# Reading a minibinder interface on a TerB family protein

The target is a TerB family tellurite resistance protein from Bacillota: MEQKTLLVSSVEYYSYLKNIPANKVFLSFRQASILTMLLESNASFPEMDLDFYAGMIDGVISMESDAEENDYAHYKERISLVSEVVKMLAQKHQLDAIEACGIYYESHTAETVSEDKTGYYQKMAAEIYALVEAEKK

The starting design is an 83-residue minibinder: MSEELREFIKGLNSDELRIFAERRAGFLDFAADRLIERGKTAEEIISEIRKLLRILSPNISDELYDALIKFAEYLVKEKKARQ

This is the structural model for those sequences.
Amino acid sequence: MEQKTLLVSSVEYYSYLKNIPANKVFLSFRQASILTMLLESNASFPEMDLDFYAGMIDGVISMESDAEENDYAHYKERISLVSEVVKMLAQKHQLDAIEACGIYYESHTAETVSEDKTGYYQKMAAEIYALVEAEKK
Amino acid sequence: MSEELREFIKGLNSDELRIFAERRAGFLDFAADRLIERGKTAEEIISEIRKLLRILSPNISDELYDALIKFAEYLVKEKKARQ
């Protein structure tokens, strides 16, 4: 799986599974060195799916799952959208996958996209990309 | 066998290390199931688990690594025998 797509897919799917905003999931993954772990695992086992990666992550960290409602059900749409935005960021700024994801997930735009109730998961990638770039000064 | 890992974990010298070991044991149980579902042989499963455990836990002691691998071998044998 392409590296940017792997990282975004893992973050957004785990967000859905744990009912936690994707931007907070990303920050926890980076703090625990999970991003490097995911890239190494996919290089060695390219056939593994998102459920397998979620199980690996559960083997490293514990994120609290206070499931009231699943406000993160549209993770498939978020994966498609955010993967494209991260690819655009990586290309524009000559960044690797971890750096490009960092710029996206640290943005206020990512915080808004991470909550399905905002409807931002339905926007075009170019629009989200423009919002992220506008934050960077 | 799971008793053996439980006794090994009990002998570890910190709560953090015990929690760490328990999480890895949970992962091994999960990974064994997924690799069996993919039709892999016991030897293939253990070979892949060794690599995955090193990726998840690059800095653990050889003693803990070996204890976890012994547990994985036990799990795979038991799971294949039941199915």
């Amino acid at each position: 799986m392409e590296q940017k797509t792997l990282l975004v897919s893992s973050v957004e799917y785990y967000s859905y599974l744990k009912n936690i905003p994707a931007n907070k999931v990303f920050l926890s993954f980076r703090q625990a060195s999970i991003l490097t772990m995911l890239l190494e695992s996919n290089a060695s086992f390219p056939e593994m799916d998102l459920d397998f990666y979620a199980g690996m992550i559960d083997g490293v960290i514990s994120m609290e799952s206070d499931a009231e409602e699943n406000d993160y059900a549209h993770y498939k749409e978020r994966i498609s959208l955010v993967s494209e935005v991260v690819k655009m960021l990586a290309q524009k700024h000559q960044l690797d996958a971890i750096e490009a994801c960092g710029i996206y997930y640290e943005s206020h735009t990512a915080e808004t996209v991470s909550e399905d109730k905002t409807g931002y998961y339905q926007k075009m990638a170019a629009e989200i990309y423009a919002l992220v770039e506008a934050e960077k000064k | 066998m799971s008793e053996e890992l439980r006794e090994f974990i009990k002998g570890l010298n910190s709560d953090e290390l015990r929690i760490f070991a328990e999480r890895r044991a949970g992962f091994l149980d999960f990974a064994a199931d997924r690799l069996i579902e993919r039709g892999k042989t016991a030897e293939e499963i253990i070979s892949e688990i060794r690599k995955l455990l090193r990726i998840l836990s690059p800095n653990i002691s050889d003693e803990l690594y070996d204890a976890l691998i012994k547990f994985a071998e036990y799990l795979v044998k038991e799971k294949k025998a039941r199915q």

The site lies between target M37 and S62. Its helices and loops present nonpolar side chains (M37, F45, M48, F52, M56, V60, I61), acidic ones (E40, E47, D49, D51, D58), and the glycines G55 and G59, which leave the backbone accessible. The binder faces this surface with helices 2 and 3.

All structures and binding outcomes here are computer predictions, and none has been measured. Each variant makes one swap in the parent sequence, the best design up to that point, and is compared with it.

## Helices 2 and 3 against the target

Problem: Binder R24, on helix 2, hydrogen bonds to the backbone of target G59 and rests against V60. What does R24Y do?

Solution: It brings a large predicted loss, and the parent sequence stays. The variant has no reliable modelled position on the target, so its contacts cannot be read. A rigid ring may be unable to reproduce arginine's approach to the backbone.

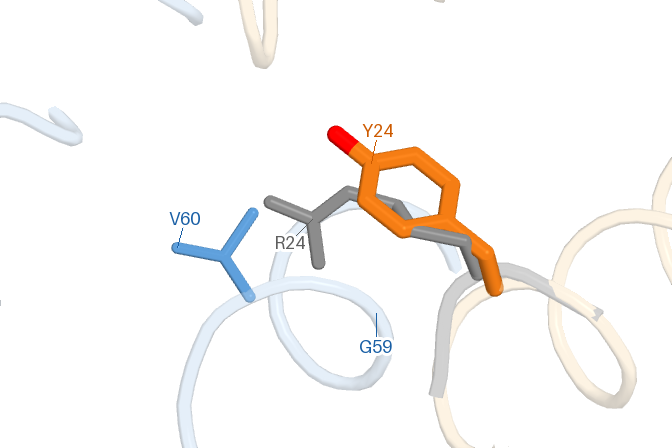
R24Y laid onto the earlier design's pose, with the old side chain gray, the new one orange, and target G59 and V60 blue. Each close-up shows one of several predicted models, with close polar atoms joined by dashes; some don't hold up in repeat predictions, and the text doesn't count them.

Problem: Binder I55, on helix 3, lies against target M37 and E40. How does I55M, which keeps the position nonpolar, fare?

Solution: The calculation strongly disfavors it. The resulting complex is too uncertain to interpret, but a longer, unbranched side chain may fit this spot poorly.

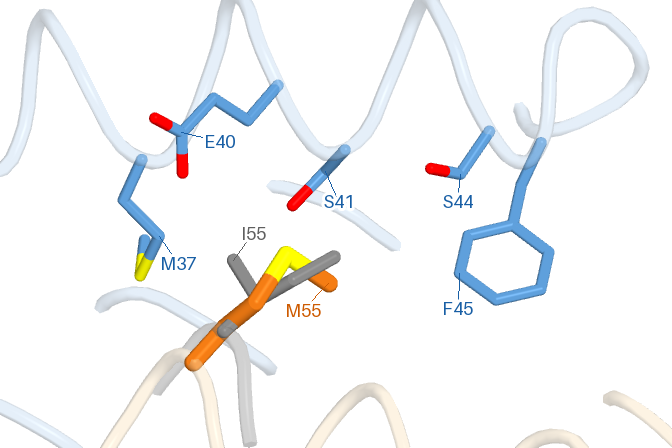
I55M beside target M37, E40, S41, S44 and F45.

Problem: Binder R34, on helix 2, leans on target F52. What follows from R34Y?

Solution: The swap is predicted to be helpful, and Y34 joins the parent sequence. Tyrosine touches target M48, D49 and F52 and hydrogen bonds to D49, while binder F27 also reaches F52. A ring tipped with a hydroxyl probably suits this meeting of nonpolar and acidic surfaces.

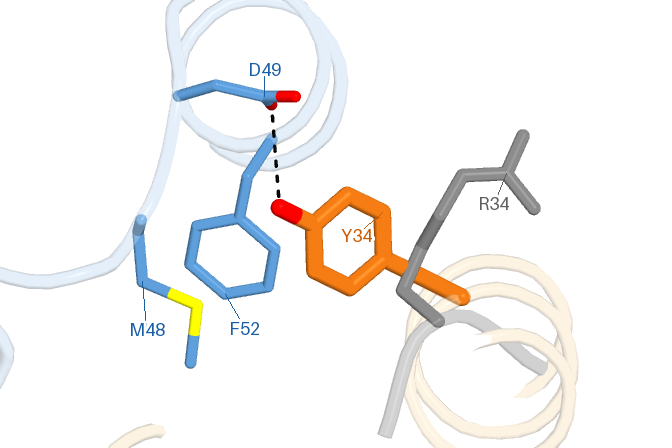
R34Y beside target M48, D49 and F52.

Problem: Binder L56, on helix 3, sits among target M37, M56 and V60. What happens with L56R?

Solution: It is predicted to be very harmful. No dependable arrangement of the complex emerges, plausibly because a charged group gives up water among these nonpolar residues and finds no partner in return.

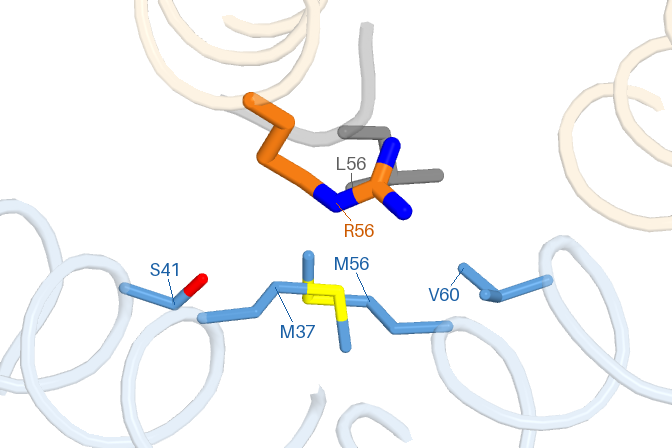
L56R laid onto the earlier design's pose, with target M37, S41, M56 and V60.

## Helix 2 near target G59

Problem: With Y34 in place, binder R24 holds just its hydrogen bond to the backbone of target G59. How does R24Y fare in this setting?

Solution: Again there is a large predicted loss, and the binder cannot be placed with confidence. The gain farther along helix 2 apparently does not make this arginine dispensable.

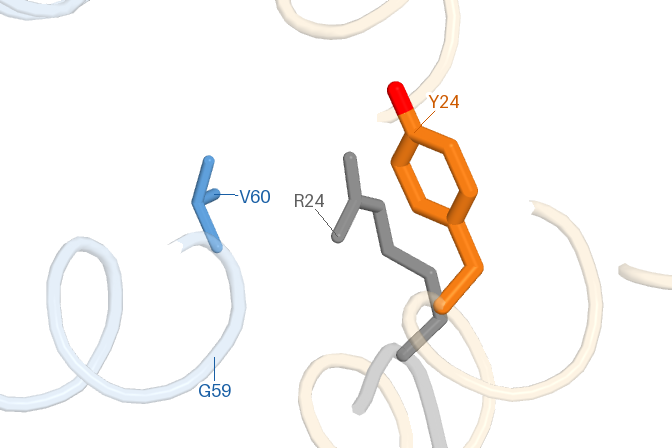
R24Y beside target G59 and V60.

Problem: R24K keeps the binder's positive charge at the position that bonds to target G59. What should we expect?

Solution: The swap is strongly disfavored by the calculation. Lysine still makes the backbone hydrogen bond, so the contacts do not explain the result. Arginine's broad, flat tip may offer something that a small amine lacks.

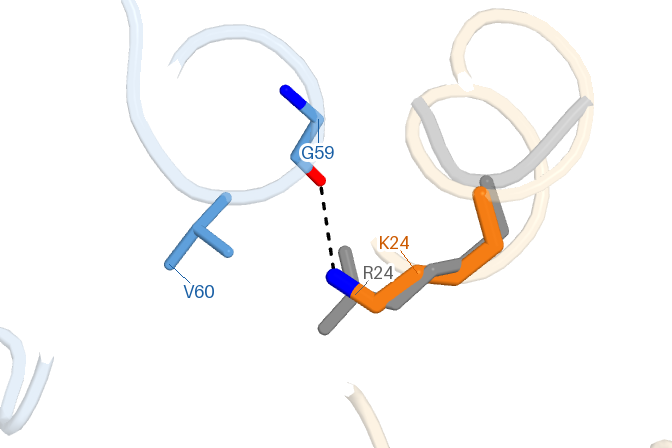
R24K beside target G59 and V60.

Problem: Binder F27 lies against target F52 and M56. What comes of adding a hydroxyl with F27Y?

Solution: This small addition is predicted to be very harmful, and it leaves the binder's placement uncertain. The hydroxyl may crowd a snug nonpolar contact, or be buried without a hydrogen-bond partner.

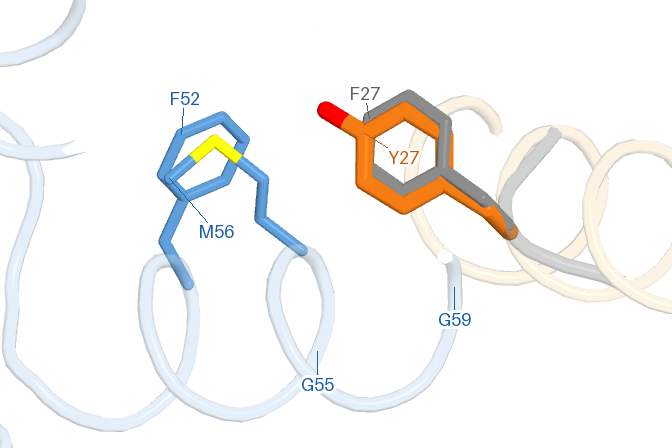
F27Y beside target F52, G55, M56 and G59.

Problem: R24M replaces the binder arginine that bonds to target G59 with a flexible, uncharged side chain. Which way does the prediction move?

Solution: It moves toward a loss. Methionine touches target G59 without the hydrogen bond, and binder L56 loses contact with target V60. The missing bond may contribute, although lysine keeps it and fares worse.

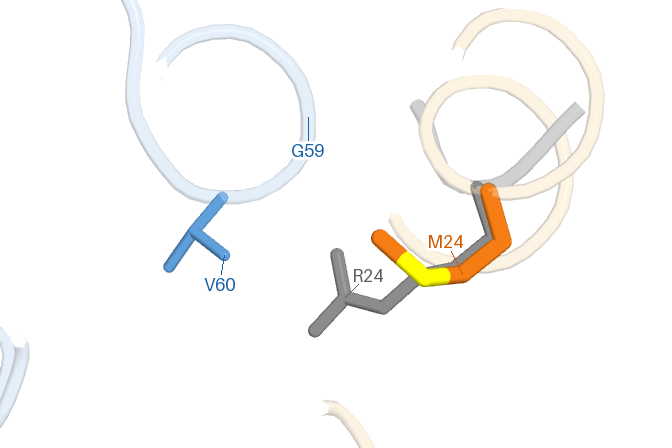
R24M beside target G59 and V60.

## The loop before helix 2

Problem: Binder N13 sits in a loop and makes no consistent contact with the target. What is the effect of N13P?

Solution: The result is a large predicted gain, and P13 is carried forward with Y34. Proline makes no lasting target contact either, though binder R24 now rests on target V60 again. Its ring restricts the backbone, so it may steady the loop and help position helix 2. The contacts alone hardly account for a gain this large.

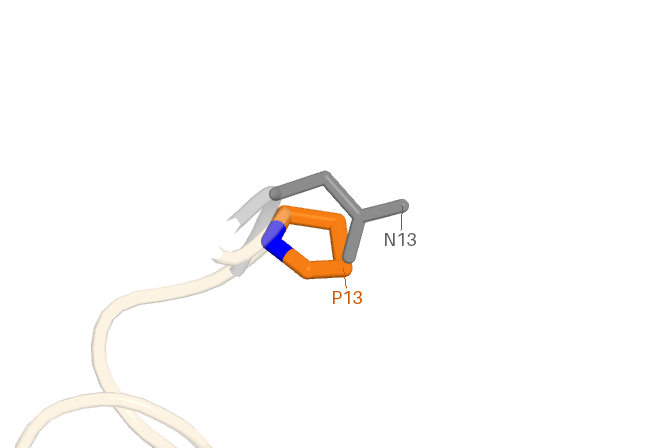
N13P, with no target residue close enough to be drawn.

## Along the target's helical surface

Problem: Binder F30, on helix 2, covers target F52 and G55. How does the smaller nonpolar side chain of F30L compare?

Solution: The calculation disfavors it heavily. Leucine keeps target G55 but loses F52. Binder F27 also loses F52, and binder Y34 gives up both its packing and its hydrogen bond with target D49. The F30 ring seems to help seat its neighbours along the helix.

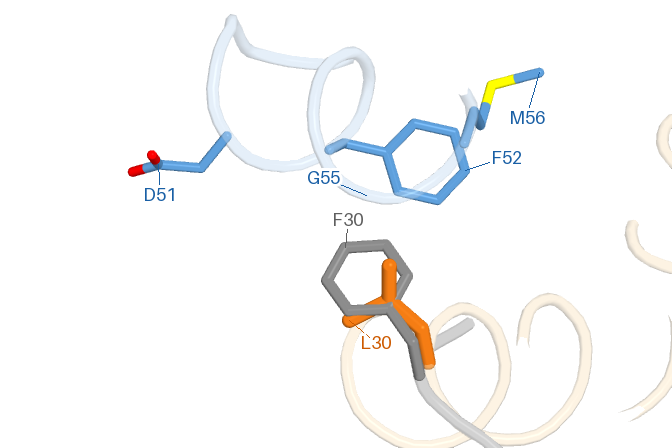
F30L beside target D51, F52, G55 and M56.

Problem: Binder I55 touches target M37 and E40. What happens when I55L moves the branch in its side chain?

Solution: The swap is predicted to be harmless, with about the same result, and the parent sequence keeps I55. Leucine retains target E40 and trades M37 for S41, while binder L56 picks up target G59. Set beside I55M, this suggests that the position suits a compact, branched side chain.

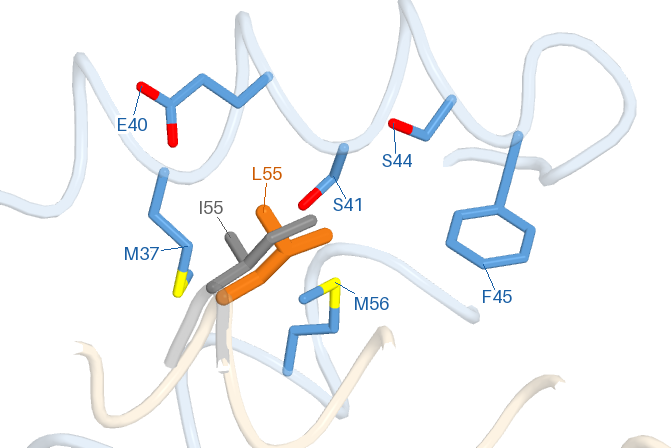
I55L with nearby target residues, including M37, E40 and S41.

Problem: Binder R23, on helix 2, lies along target G59 and I61. What does shortening it with R23A do?

Solution: A large predicted loss follows. Alanine only grazes target G59, and binder R24 slips off target V60. Arginine's length probably supplies packing surface here and supports the residue next door.

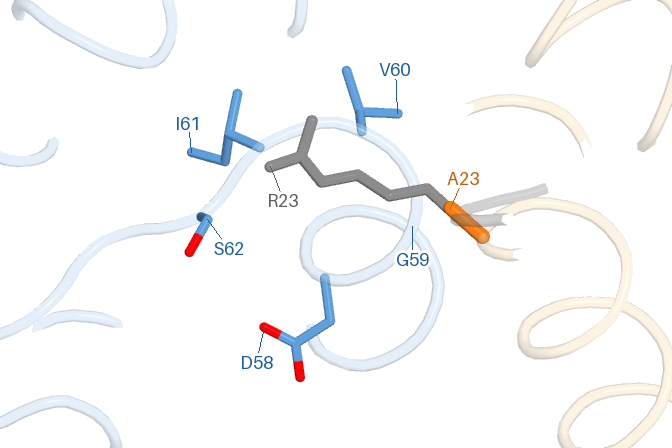
R23A beside target D58, G59, V60, I61 and S62.

## Helix 3 and the target's methionines

Problem: Binder L56 meets target M37, M56 and V60. How does L56M fare among them?

Solution: It is favored by the calculation, and binder M56 joins P13 and Y34 in the parent sequence. The methionine keeps leucine's partners and adds target G59, while binder F27 gains target G55. A flexible side chain probably fills this patch better provided that, unlike arginine, it is nonpolar.

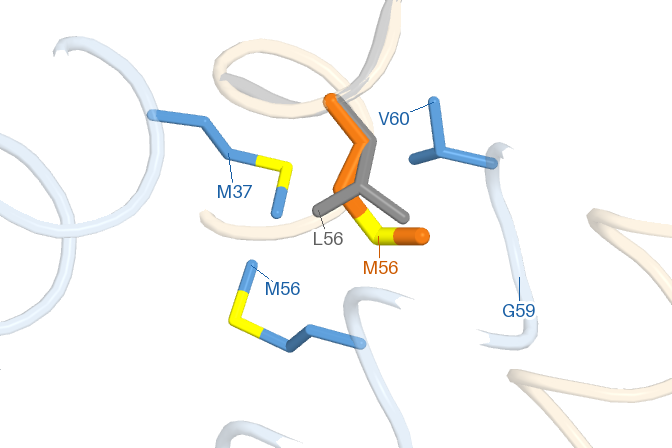
Binder swap L56M beside target M37, M56, G59 and V60.

Problem: Binder L52 nestles against target F45, F52 and M56. What do we get from L52R?

Solution: We get a large predicted loss. Yet arginine keeps those partners and adds hydrogen bonds to target S41 and the backbone of F45. Among other shifts, binder E48 moves away from the like charge of target E47, and binder I55 trades target E40 for S41. These contacts do not explain the loss. The likely cost is burying a charge among nonpolar residues, which new hydrogen bonds need not repay.

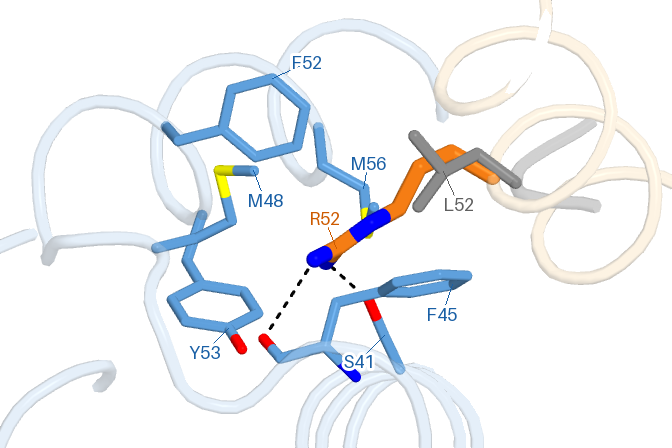
Binder swap L52R beside target S41, F45, M48, F52, Y53 and M56.

## Helix 2 over the target's glycines

Problem: Binder R24 bonds to the backbone of target G59 and touches V60. What does the bulky ring of R24W bring?

Solution: The swap is predicted to be very harmful. Tryptophan merely brushes target G59, with neither the hydrogen bond nor the V60 contact. As with tyrosine, its shape seems poorly matched to this spot.

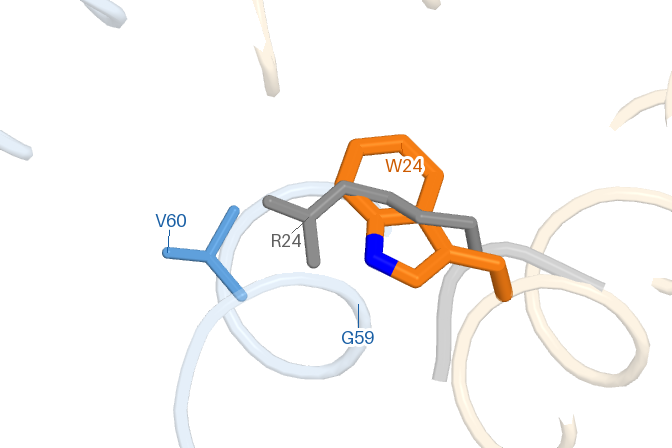
R24W beside target G59 and V60.

Problem: Binder F30 rests on target F52 and G55. How does a polar amide, introduced by F30Q, compare?

Solution: The calculation disfavors it. Glutamine loses target F52 and scarcely reaches G55, although a salt bridge appears between binder K40 and target E47. Together with F30L, this points to a need for the aromatic ring's broad face.

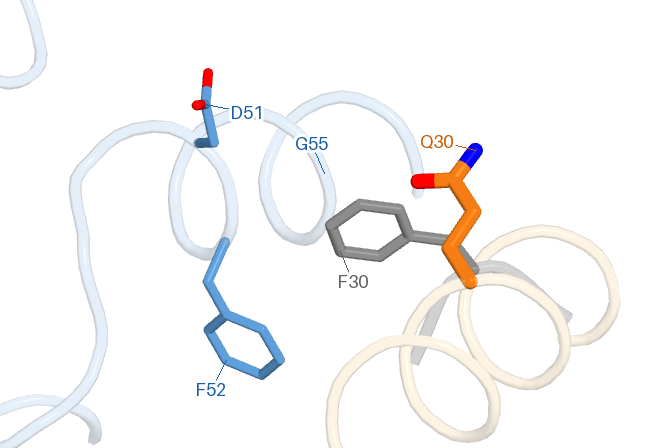
F30Q beside target D51, F52 and G55.

Problem: R24E reverses the binder's charge where arginine meets the backbone of target G59 and the side of V60. What is the outcome?

Solution: It is a predicted loss, and R24 stays. Glutamate only skims target G59 and V60, while binder R23 adds contacts with target D58 and V60. A carboxylate cannot donate arginine's hydrogen bond, which may contribute. The setback is milder than that of R24K in an earlier parent sequence, so charge alone is unlikely to govern this position.

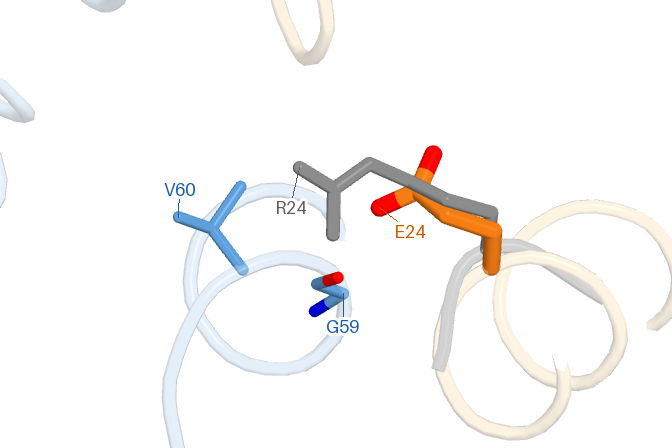
R24E beside target G59 and V60.

## The whole interface

The best design of the series carries N13P, R34Y and L56M. Its modelled interface is confident, and it shows a large predicted gain over the start.

Its sequence is: MSEELREFIKGLPSDELRIFAERRAGFLDFAADYLIERGKTAEEIISEIRKLLRIMSPNISDELYDALIKFAEYLVKEKKARQ

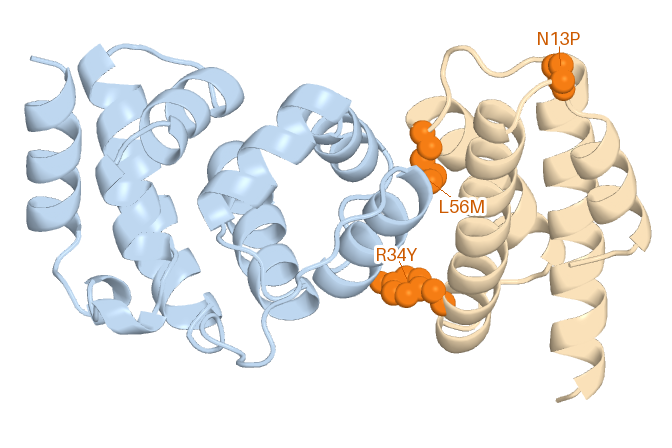
The final complex, with the target pale blue, the binder pale orange, and the side chains changed by N13P, R34Y and L56M as orange spheres.

What does this target want from a binder? On helix 2, the predictions favor arginines at 23 and 24, which hydrogen bond to the backbone of target V60 and G59, respectively. They favor phenylalanines at 27 and 30 over target F52 and G55, and a tyrosine at 34 that both packs and bonds to target D49. Binder R38 forms a salt bridge with that same aspartate, though no variant tests it.

On helix 3, the predictions favor nonpolar side chains matched to each spot: leucine at 52, isoleucine or leucine at 55, and methionine at 56. Away from the contact surface, they favor proline at binder position 13.

The calculation argues against replacing binder R24, even with lysine, and against trimming R23 to alanine. It also disfavors adding a hydroxyl to F27, removing the ring of F30, placing methionine at 55, and pushing arginine into the target's nonpolar patch from binder position 52 or 56.